The surface that this nanobody covered on its target, a DUF5076 domain-containing protein from Pandoraea, was made up of several loop segments and an adjoining stretch of helix. All structures and outcomes reported here were computed with a structural model, and remain plausible predictions that no measurement has confirmed.

Target sequence: MHECPIPDSVMYDEDAVEMLRVWTADQTMYCSMKIGMYQESKLLSEEAIWGVILADVARQVSTTLQQNYPRTDTDSLTLVRDHFLQELSTPTAIPSDSASQQHH

Starting nanobody: QVQLVETGGGLVQAGGSLRLSCAASGNIDSNWVMGWFRQAPGKQRELVAAIGGRETIYYADSVKGRFTISRDNTKGSVYLQMNSLKPEDTAVYYCAAENLYRPFSGSTYWGRGTQVTVSS

A model of the two together, with the target as the first chain:
């Protein structure tokens, strides 16, 4: 089992929350997520907030890709975004065995 | 800690316009959502408009096409342009802010409000 390290900034914040965990295993993807954490928000729906979270992940992935494996033709974020939107356009199969947790 | 101060309220005739401003103290950045609520006498406080760091997120149906929310991240300010005002828009308008990455602290920061009065 090879898990990503916990970032140092997270380890020293007693209010830190792990919102999403993604694994590749058994030739597929599994994830667990905290759903319900934003039901008390006054300004945004939880769907909108998850949209923001996923976009920030895409930006961080893209920034790291560009820094470590720079491209000269197009930027990494444009590629990540275009493929993400393309995949969302495909009709979904029944989701694999994924778990979610309720907000306490 | 965040402090919010609203300005721009006042008395205006129906059909007129007002621009509300909200200045934020503290480190408001794109990780914050800001918005405007209003509360008329005897009614519950309702969300009017909200904006994230990069895009507009919400308008109440009663204000769509008449109100525009905007944001200046360099000043930490949010604005509400209110056009074609109606007497039913009369309320105290409150600026609000929430940090997207603090779900447990979930506290909404509120300004003290600014009165908007629309006469017929």
């Amino acid at each position: 089992m090879h898990e990503c390290p916990i970032p140092d900034s997270v380890m020293y914040d007693e209010d830190a929350v792990e919102m999403l965990r993604v694994w590749t295993a058994d030739q597929t993807m599994y994830c667990s997520m905290k759903i319900g954490m934003y039901q008390e928000s006054k300004l945004l729906s939880e769907e909108a907030i998850w949209g923001v979270i996923l976009a920030d992940v895409a930006r961080q992935v893209s920034t790291t890709l560009q820094q470590n494996y720079p491209r000269t033709d197009t930027d990494s974020l444009t590629l990540v975004r275009d493929h993400f939107l393309q995949e969302l356009s495909t009709p979904t199969a029944i989701p694999s065995d994924s778990a979610s947790q309720q907000h306490h | 800690q965040v402090q919010l101060v609203e300005t721009g309220g006042g008395l205006v005739q129906a059909g007129g316009s007002l621009r509300l401003s909200c200045a934020a103290s503290g480190n408001i950045d794109s990780n914050w959502v800001m918005g405007w609520f209003r509360q008329a006498p005897g009614k519950q406080r309702e969300l009017v408009a909200a904006i994230g760091g990069r895009e507009t997120i919400y308008y109440a149906d009663s204000v769509k096409g008449r109100f525009t929310i905007s944001r200046d991240n360099t000043k930490g300010s949010v604005y509400l342009q209110m056009n074609s005002l109606k007497p039913e828009d009369t309320a105290v308008y409150y600026c609000a802010a929430e940090n997207l990455y603090r779900p447990f602290s979930g506290s909404t920061y509120w300004g003290r409000g600014t009165q908007v009065t629309v006469s017929s």

Residues were numbered sequentially along each chain, without an antibody numbering scheme. In the starting design, the binder's Val33, Phe37, Leu47, Ala50 and Ile57 gathered around target Leu43 and Leu44. The third complementarity-determining region (CDR3) ran across target Asp13, Met37, Tyr38 and Ser41, while Arg54 of CDR2 reached the helix at target Asp56 and Arg59. Each round introduced one or two edits into the best design so far and was compared with it.

## Round 1: Positions 96 and 98

Ala96Trp and Glu98Asp, both in CDR3, made the modelled interface deteriorate sharply. Ala96 had only grazed target Leu43, whereas Glu98 had hydrogen-bonded to target Ser41 and the backbone of Lys42. The edited binder could not be placed reliably, so neither crowding by tryptophan nor the shorter reach of aspartate could be singled out. The starting design was kept.

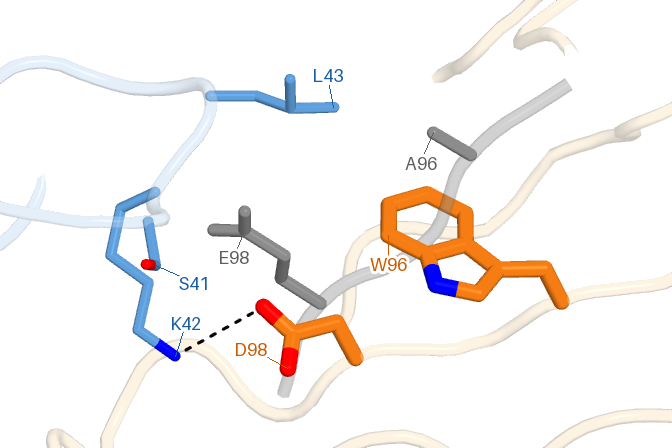
Glu98Asp and Ala96Trp beside target Ser41, Lys42 and Leu43, with old side chains in gray, new ones in orange and target residues in blue. Throughout, dashed lines are the polar contacts of just the one model drawn; the text counts only contacts that most of the models share.

## Round 2: Position 101

Tyr101Arg, in CDR3, was far inferior by the score and was discarded. The tyrosine had hydrogen-bonded to Asp56 on the target helix. Arginine might in principle have paired with that carboxylate, but no dependable binding geometry emerged, suggesting that a complementary charge could not stand in for the aromatic side chain.

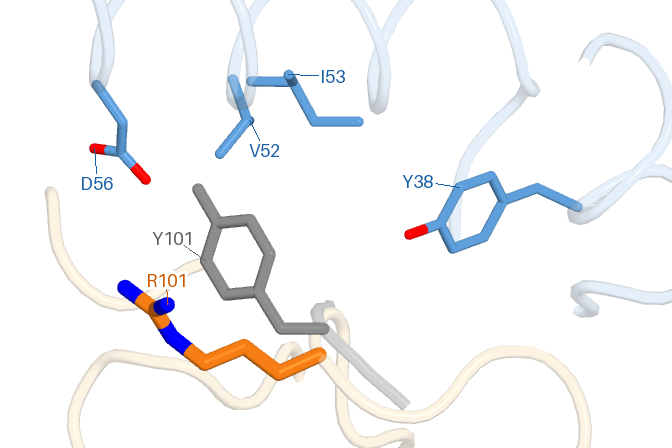
Tyr101Arg with target Tyr38, Val52, Ile53 and Asp56.

## Round 3: Positions 57 and 106

With Ile57Ala in CDR2 and Gly106Leu in CDR3, the modelled interface improved. Alanine gave up the isoleucine's contact with target Leu44, which the binder's neighbouring Tyr58 took over. Leu106 lay against target Tyr38 and Ser41, where glycine had made no lasting contact. The binder's Arg102 also came against target Asp15, while Glu98 lost its side-on contact with Lys42. The added nonpolar surface at 106 was a plausible source of the gain, though the edits were not separated. Both were carried forward.

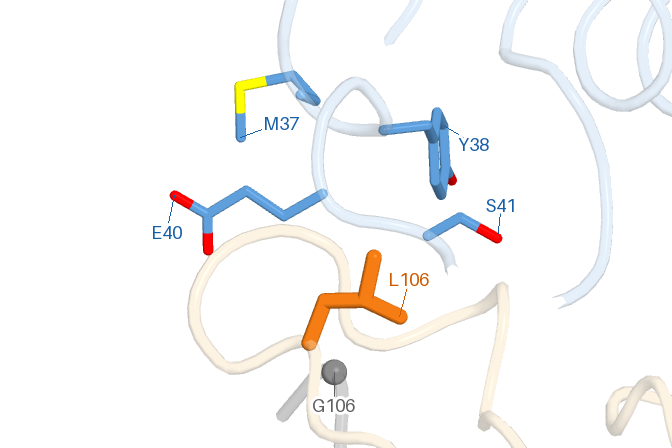
Gly106Leu with target Met37, Tyr38, Glu40 and Ser41.

## Round 4: Positions 98 and 104

Combining Glu98Asn with Phe104Trp in CDR3 caused a large deterioration, and neither was retained. Asparagine still touched target Leu43 but formed neither of the glutamate's hydrogen bonds. Tryptophan kept the phenylalanine's contact with target Val17, yet exchanged Lys34 and Met37 for Asp15, and the binder's Pro103 came away from Val17. Either set of losses could have been responsible.

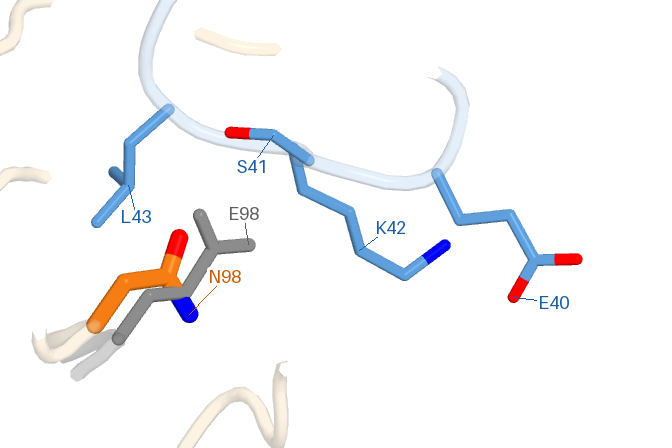
Glu98Asn with target Glu40, Ser41, Lys42 and Leu43.

## Round 5: Position 106

Leu106Ile proved inferior by the score. Isoleucine met target Tyr38 but no longer Ser41, and a new contact between the binder's Trp110 and target Lys42 did not compensate. Since the two side chains are isomers, shape was the likely cause, with leucine branching farther from the backbone. Leucine was kept.

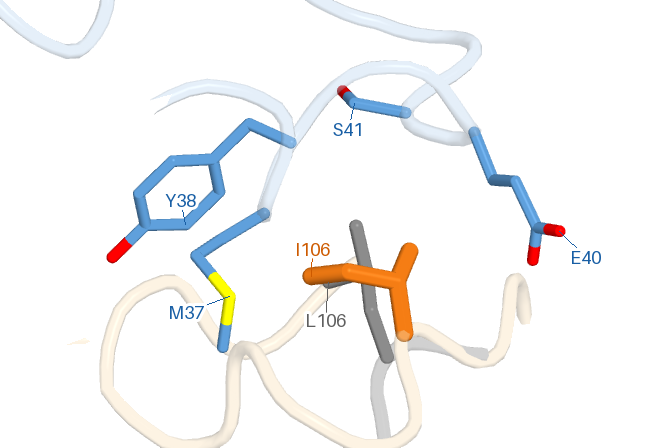
Leu106Ile with target Met37, Tyr38, Glu40 and Ser41.

## Round 6: Positions 54 and 102

The modelled interface deteriorated greatly under Arg54Gly in CDR2 and Arg102Asn in CDR3. Arg54 had rested against target Arg59 despite their like charges. Arg102 had formed a salt bridge with target Asp13 and a hydrogen bond to the backbone of Asp15. Neither replacement kept a stable contact, so the binder lost its hold on the acidic loop and part of the helix together. Both arginines were retained.

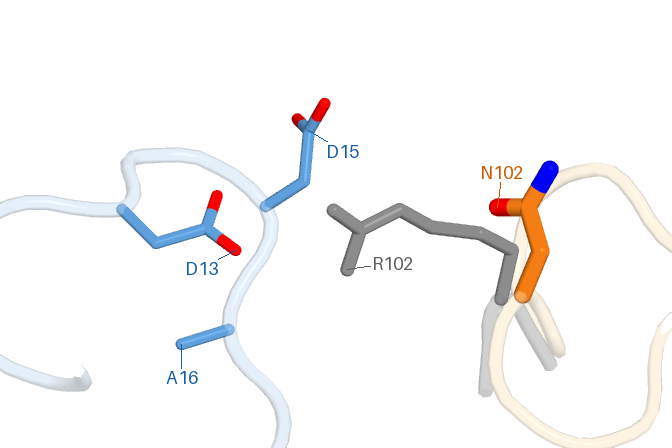
Arg102Asn with target Asp13, Asp15 and Ala16.

## Round 7: Position 58

Tyr58Arg, in CDR2, gave an inferior design by the score and was dropped. Arginine hydrogen-bonded to the backbone of target Leu43, but the tyrosine's contact with Leu44 disappeared. Covering that leucine with a ring was apparently worth more than the added polar bond.

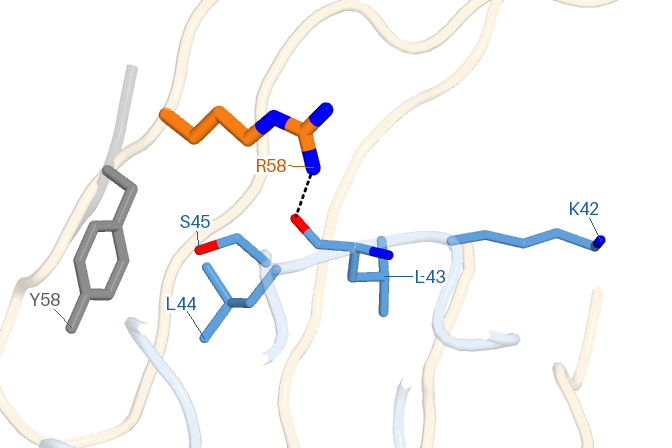
Tyr58Arg with target Lys42, Leu43, Leu44 and Ser45.

## Round 8: Position 54

When Arg54Gly was tested alone, the modelled interface deteriorated, and the edit was rejected. Glycine removed both the like-charge pairing with target Arg59 and the close contact with it, so the contact, or the arginine's effect on loop conformation, seemed to outweigh any repulsion. The decline was smaller than in round 6, implying that Arg102Asn had added a cost of its own.

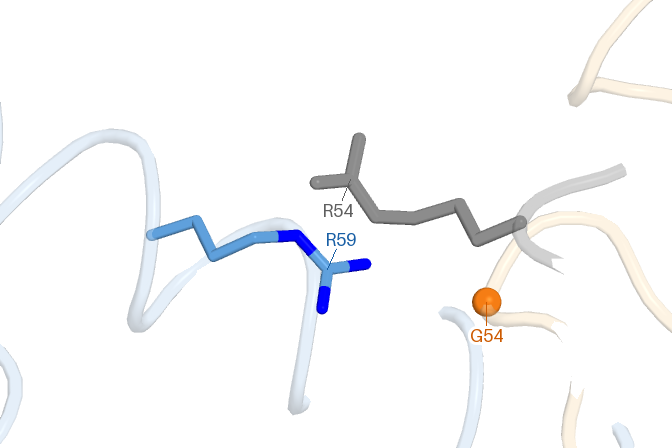
Arg54Gly with target Arg59.

## Round 9: Positions 98 and 104

By the score, the design carrying Glu98Leu and Phe104Leu was inferior. Leu98 touched target Leu43, but its hydrocarbon side chain could not hydrogen-bond to Ser41 or Lys42. Leu104 kept target Val17 and Met37 while trading Lys34 for Asp15. New contacts from the binder's Leu100 to target Val52 and from Trp110 to target Lys42 did not offset the losses, and the pair was set aside.

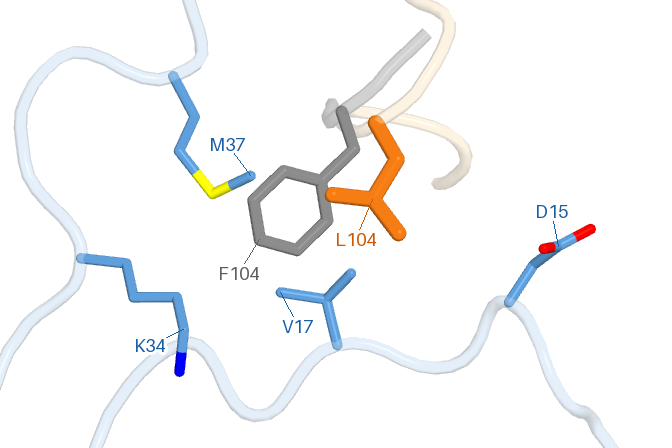
Phe104Leu with target Asp15, Val17, Lys34 and Met37.

## Round 10: Positions 35 and 102

Gly35Ile in CDR1, together with Arg102His, led to a severe deterioration. Gly35 had just brushed target Leu43, and Arg102 had engaged target Asp13 and Asp15. Isoleucine may have crowded the leucine, and the shorter, mostly neutral histidine was a poor candidate for a salt bridge. Without a trustworthy model of the complex, these remained conjectures. Neither edit was kept.

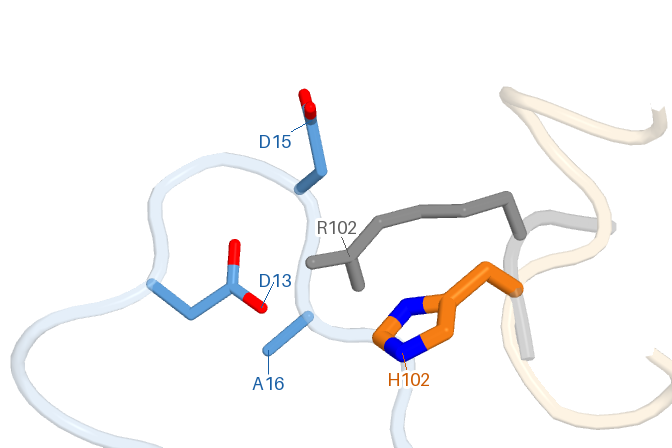
Arg102His with target Asp13, Asp15 and Ala16.

## Round 11: Positions 50 and 98

Ala50Val in CDR2 and Glu98Gly yielded a far inferior design by the score, which was abandoned. Both original residues had touched target Leu43. Valine added bulk beside it, while glycine removed the side chain that bonded to target Ser41 and Lys42. The binder's placement became too uncertain to show which mattered more.

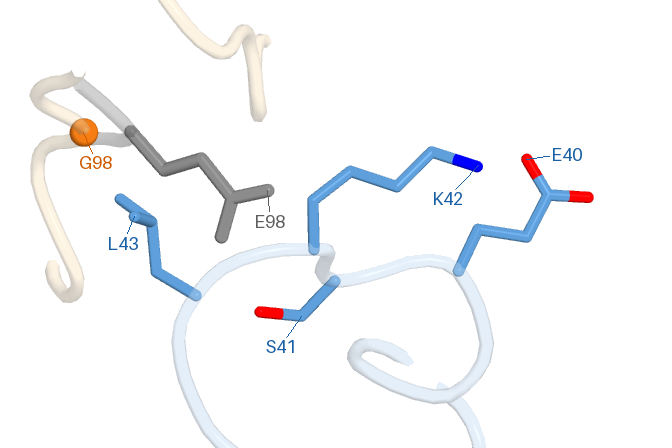
Glu98Gly with target Glu40, Ser41, Lys42 and Leu43.

## Round 12: Position 35

On its own, Gly35Phe made the modelled interface deteriorate substantially. The ring reached target Leu43 and Leu44, but the binder shifted. Its Val33 and Ala50 lost Leu43 and its Phe37 lost Lys42, while its Thr108 and Trp110 met Leu43 instead. Glycine probably left the space that the target leucine needed, a reading also consistent with round 10, and it was retained.

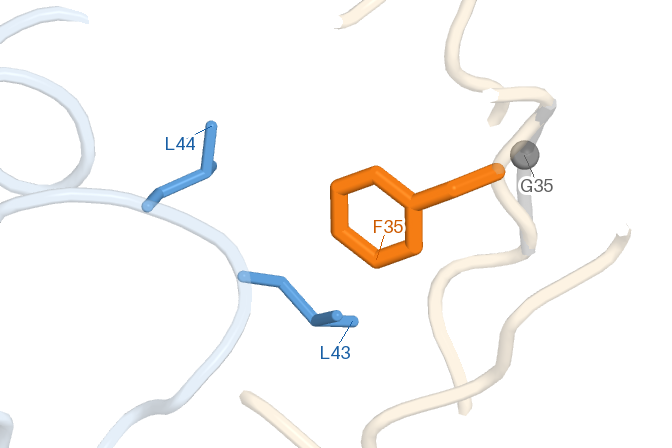
Gly35Phe with target Leu43 and Leu44, the old binder overlaid on the new pose.

## Round 13: Positions 96 and 102

The pairing of Ala96Tyr with Arg102His was far inferior by the score and went no further. No credible arrangement of the complex was obtained. As in round 1, a large ring had replaced the alanine bordering target Leu43, but the arginine that bridged to target Asp13 was removed at the same time, leaving the cause unresolved.

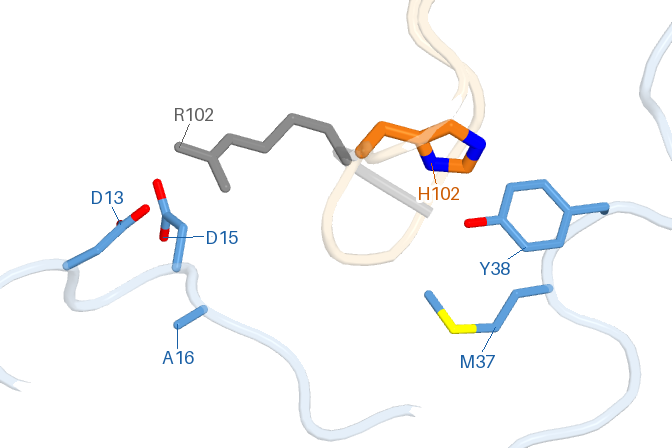
Arg102His with target Asp13, Asp15, Ala16, Met37 and Tyr38.

## Round 14: Positions 103 and 104

Following Pro103Asp and Phe104Leu in CDR3, the modelled interface deteriorated. Proline had lain against target Val17, Met37 and Tyr38, whereas aspartate sat by the similarly charged Asp15. Leu104 retained only Val17, and the binder's Arg102 lost its salt bridge to target Asp13. Lost nonpolar contact and charge repulsion may both have contributed. The edits were discarded.

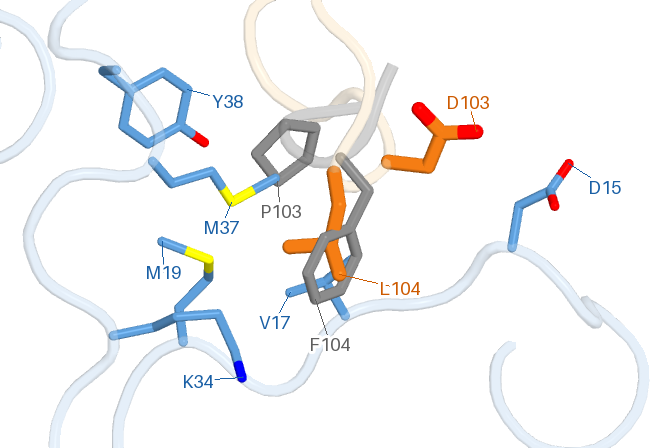
Pro103Asp and Phe104Leu with target Asp15, Val17, Met19, Lys34, Met37 and Tyr38.

## Round 15: Positions 100 and 106

A steep deterioration accompanied Leu100Ser and Leu106Asp in CDR3, and both were rejected. Leu100 had touched target Ile49 and made a backbone hydrogen bond to Tyr38, while Leu106 had covered Tyr38 and Ser41. With two polar residues in their place, the binder had no well-defined position, presumably because too much nonpolar surface had gone.

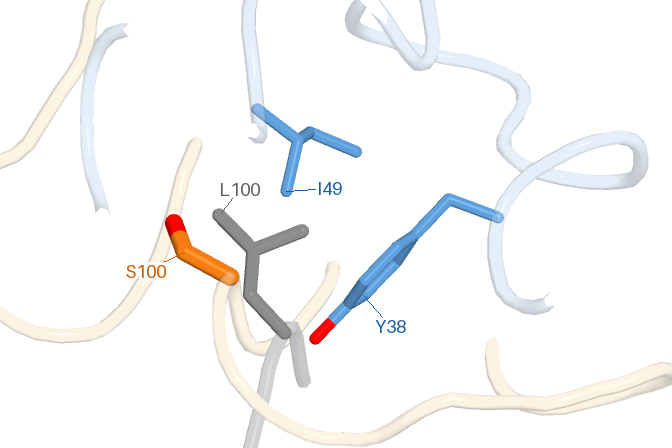
Leu100Ser with target Tyr38 and Ile49.

## Round 16: Position 100

Leu100Ile was superior by the score and entered the best design so far. Isoleucine preserved the backbone hydrogen bond to target Tyr38 and the contact with Ile49, and the binder's Glu98 again lay against target Lys42. These nearly identical contacts explained little, although branching close to the backbone may have steadied the loop.

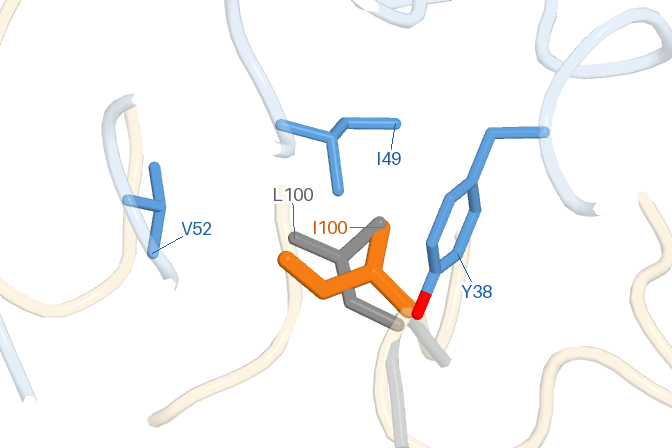
Leu100Ile with target Tyr38, Ile49 and Val52.

## Round 17: Positions 52 and 55

The modelled interface improved with Gly52Thr and Glu55Gly in CDR2, and both were adopted. Threonine lightly touched target Leu44 and Val52, where glycine had made no persistent contact. Position 55 had no steady partner before or after, and the binder's Glu98 lost its regained contact with target Lys42. The contacts did not clearly account for the gain or assign it to either edit.

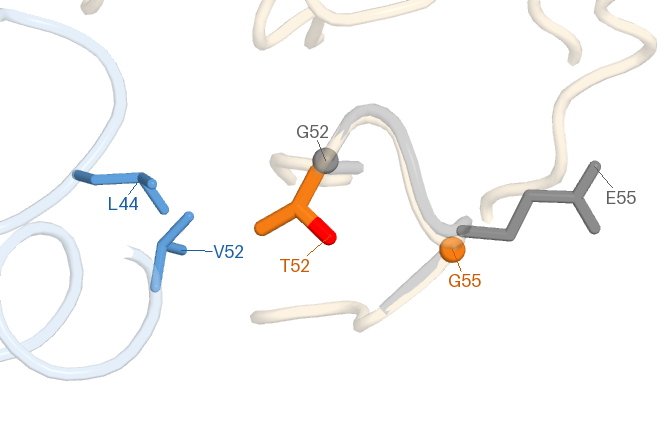
Gly52Thr and Glu55Gly with target Leu44 and Val52.

## Round 18: Positions 104 and 106

Phe104Trp with Leu106Glu was inferior by the score, so the best design so far stood. Phe104 had by then been touching target Val17, Met37 and His103, of which tryptophan kept only Met37. Glu106 lost the leucine's contact with target Ser41, and the binder's Arg102 lost its bonds to target Asp13 and Asp15. Added contacts with target Lys42, Val52 and Ile53 apparently could not make up for this loosening of CDR3.

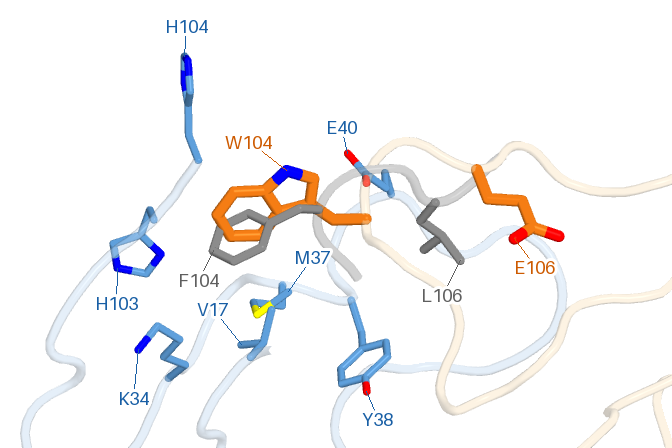
Phe104Trp and Leu106Glu with target Val17, Lys34, Met37, Tyr38, Glu40, His103 and His104.

## Round 19: Position 98

Tested in isolation, Glu98Asp caused the modelled interface to deteriorate and was not kept. Aspartate preserved the charge and the contact with target Leu43, but lost the hydrogen bonds to Ser41 and the Lys42 backbone. The binder's Arg102 also lost its hydrogen bond to target Asp15, although its Ile100 and Tyr101 gained contacts on the helix. Together with the earlier variants at 98, this suggested a need for both glutamate's length and its polar tip.

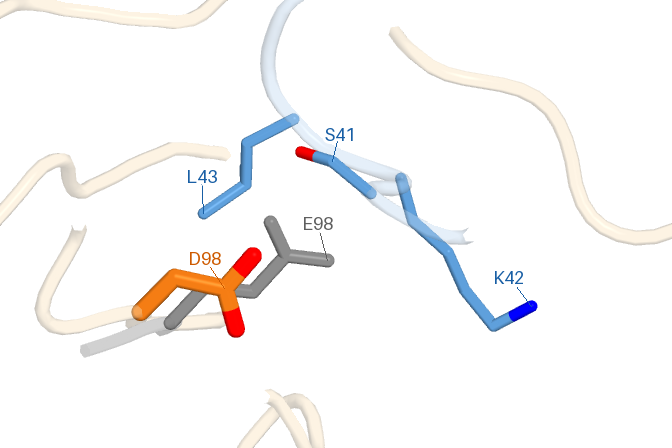
Glu98Asp with target Ser41, Lys42 and Leu43.

## The resulting design and the target's preferences

The best design overall, reached in round 17, carried Gly52Thr, Glu55Gly, Ile57Ala, Leu100Ile and Gly106Leu. It was far superior to the start by the score, and its interface was predicted with moderate confidence.

Final nanobody: QVQLVETGGGLVQAGGSLRLSCAASGNIDSNWVMGWFRQAPGKQRELVAAITGRGTAYYADSVKGRFTISRDNTKGSVYLQMNSLKPEDTAVYYCAAENIYRPFSLSTYWGRGTQVTVSS

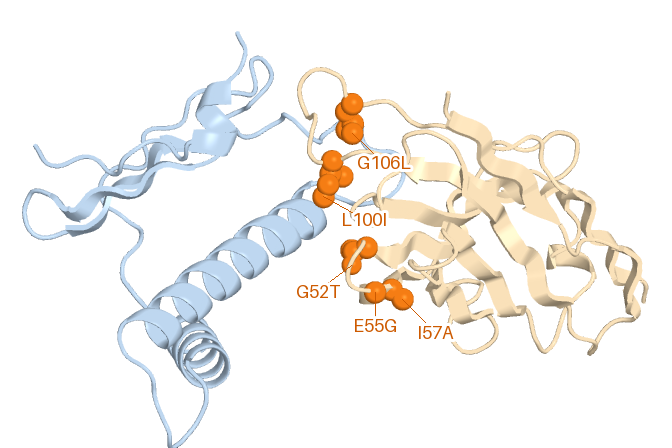
The final complex, with the target in pale blue, the binder in pale orange and side chains that differed from the start as orange spheres.

The predictions favoured a nonpolar cradle for target Leu43 and Leu44, supplied by the binder's Val33, Phe37, Leu47, Ala50 and aromatic Tyr58. Glycine at binder position 35 appeared to leave necessary room, and small residues were also preferred at 50 and 96, although those were changed only in pairs.

In CDR3, they favoured glutamate at 98 for target Ser41 and the Lys42 backbone, and arginine at 102 for the acidic loop at Asp13 and Asp15. The preferred nonpolar residues were isoleucine at 100 against target Ile49, leucine at 106 against Ser41 and, on evidence from paired edits, Pro103 and Phe104 over target Val17 and Met37. Tyrosine was preferred to arginine at 101, even though it made no steady contact in the final model. Arg54 of CDR2, which there formed a salt bridge with target Asp56, was worth keeping despite the nearby Arg59.

The predictions argued against added bulk around target Leu43, shorter or nonpolar replacements for the binder's Glu98, removal of its arginines at 54 and 102, and polar or acidic side chains at binder positions 100, 103 and 106.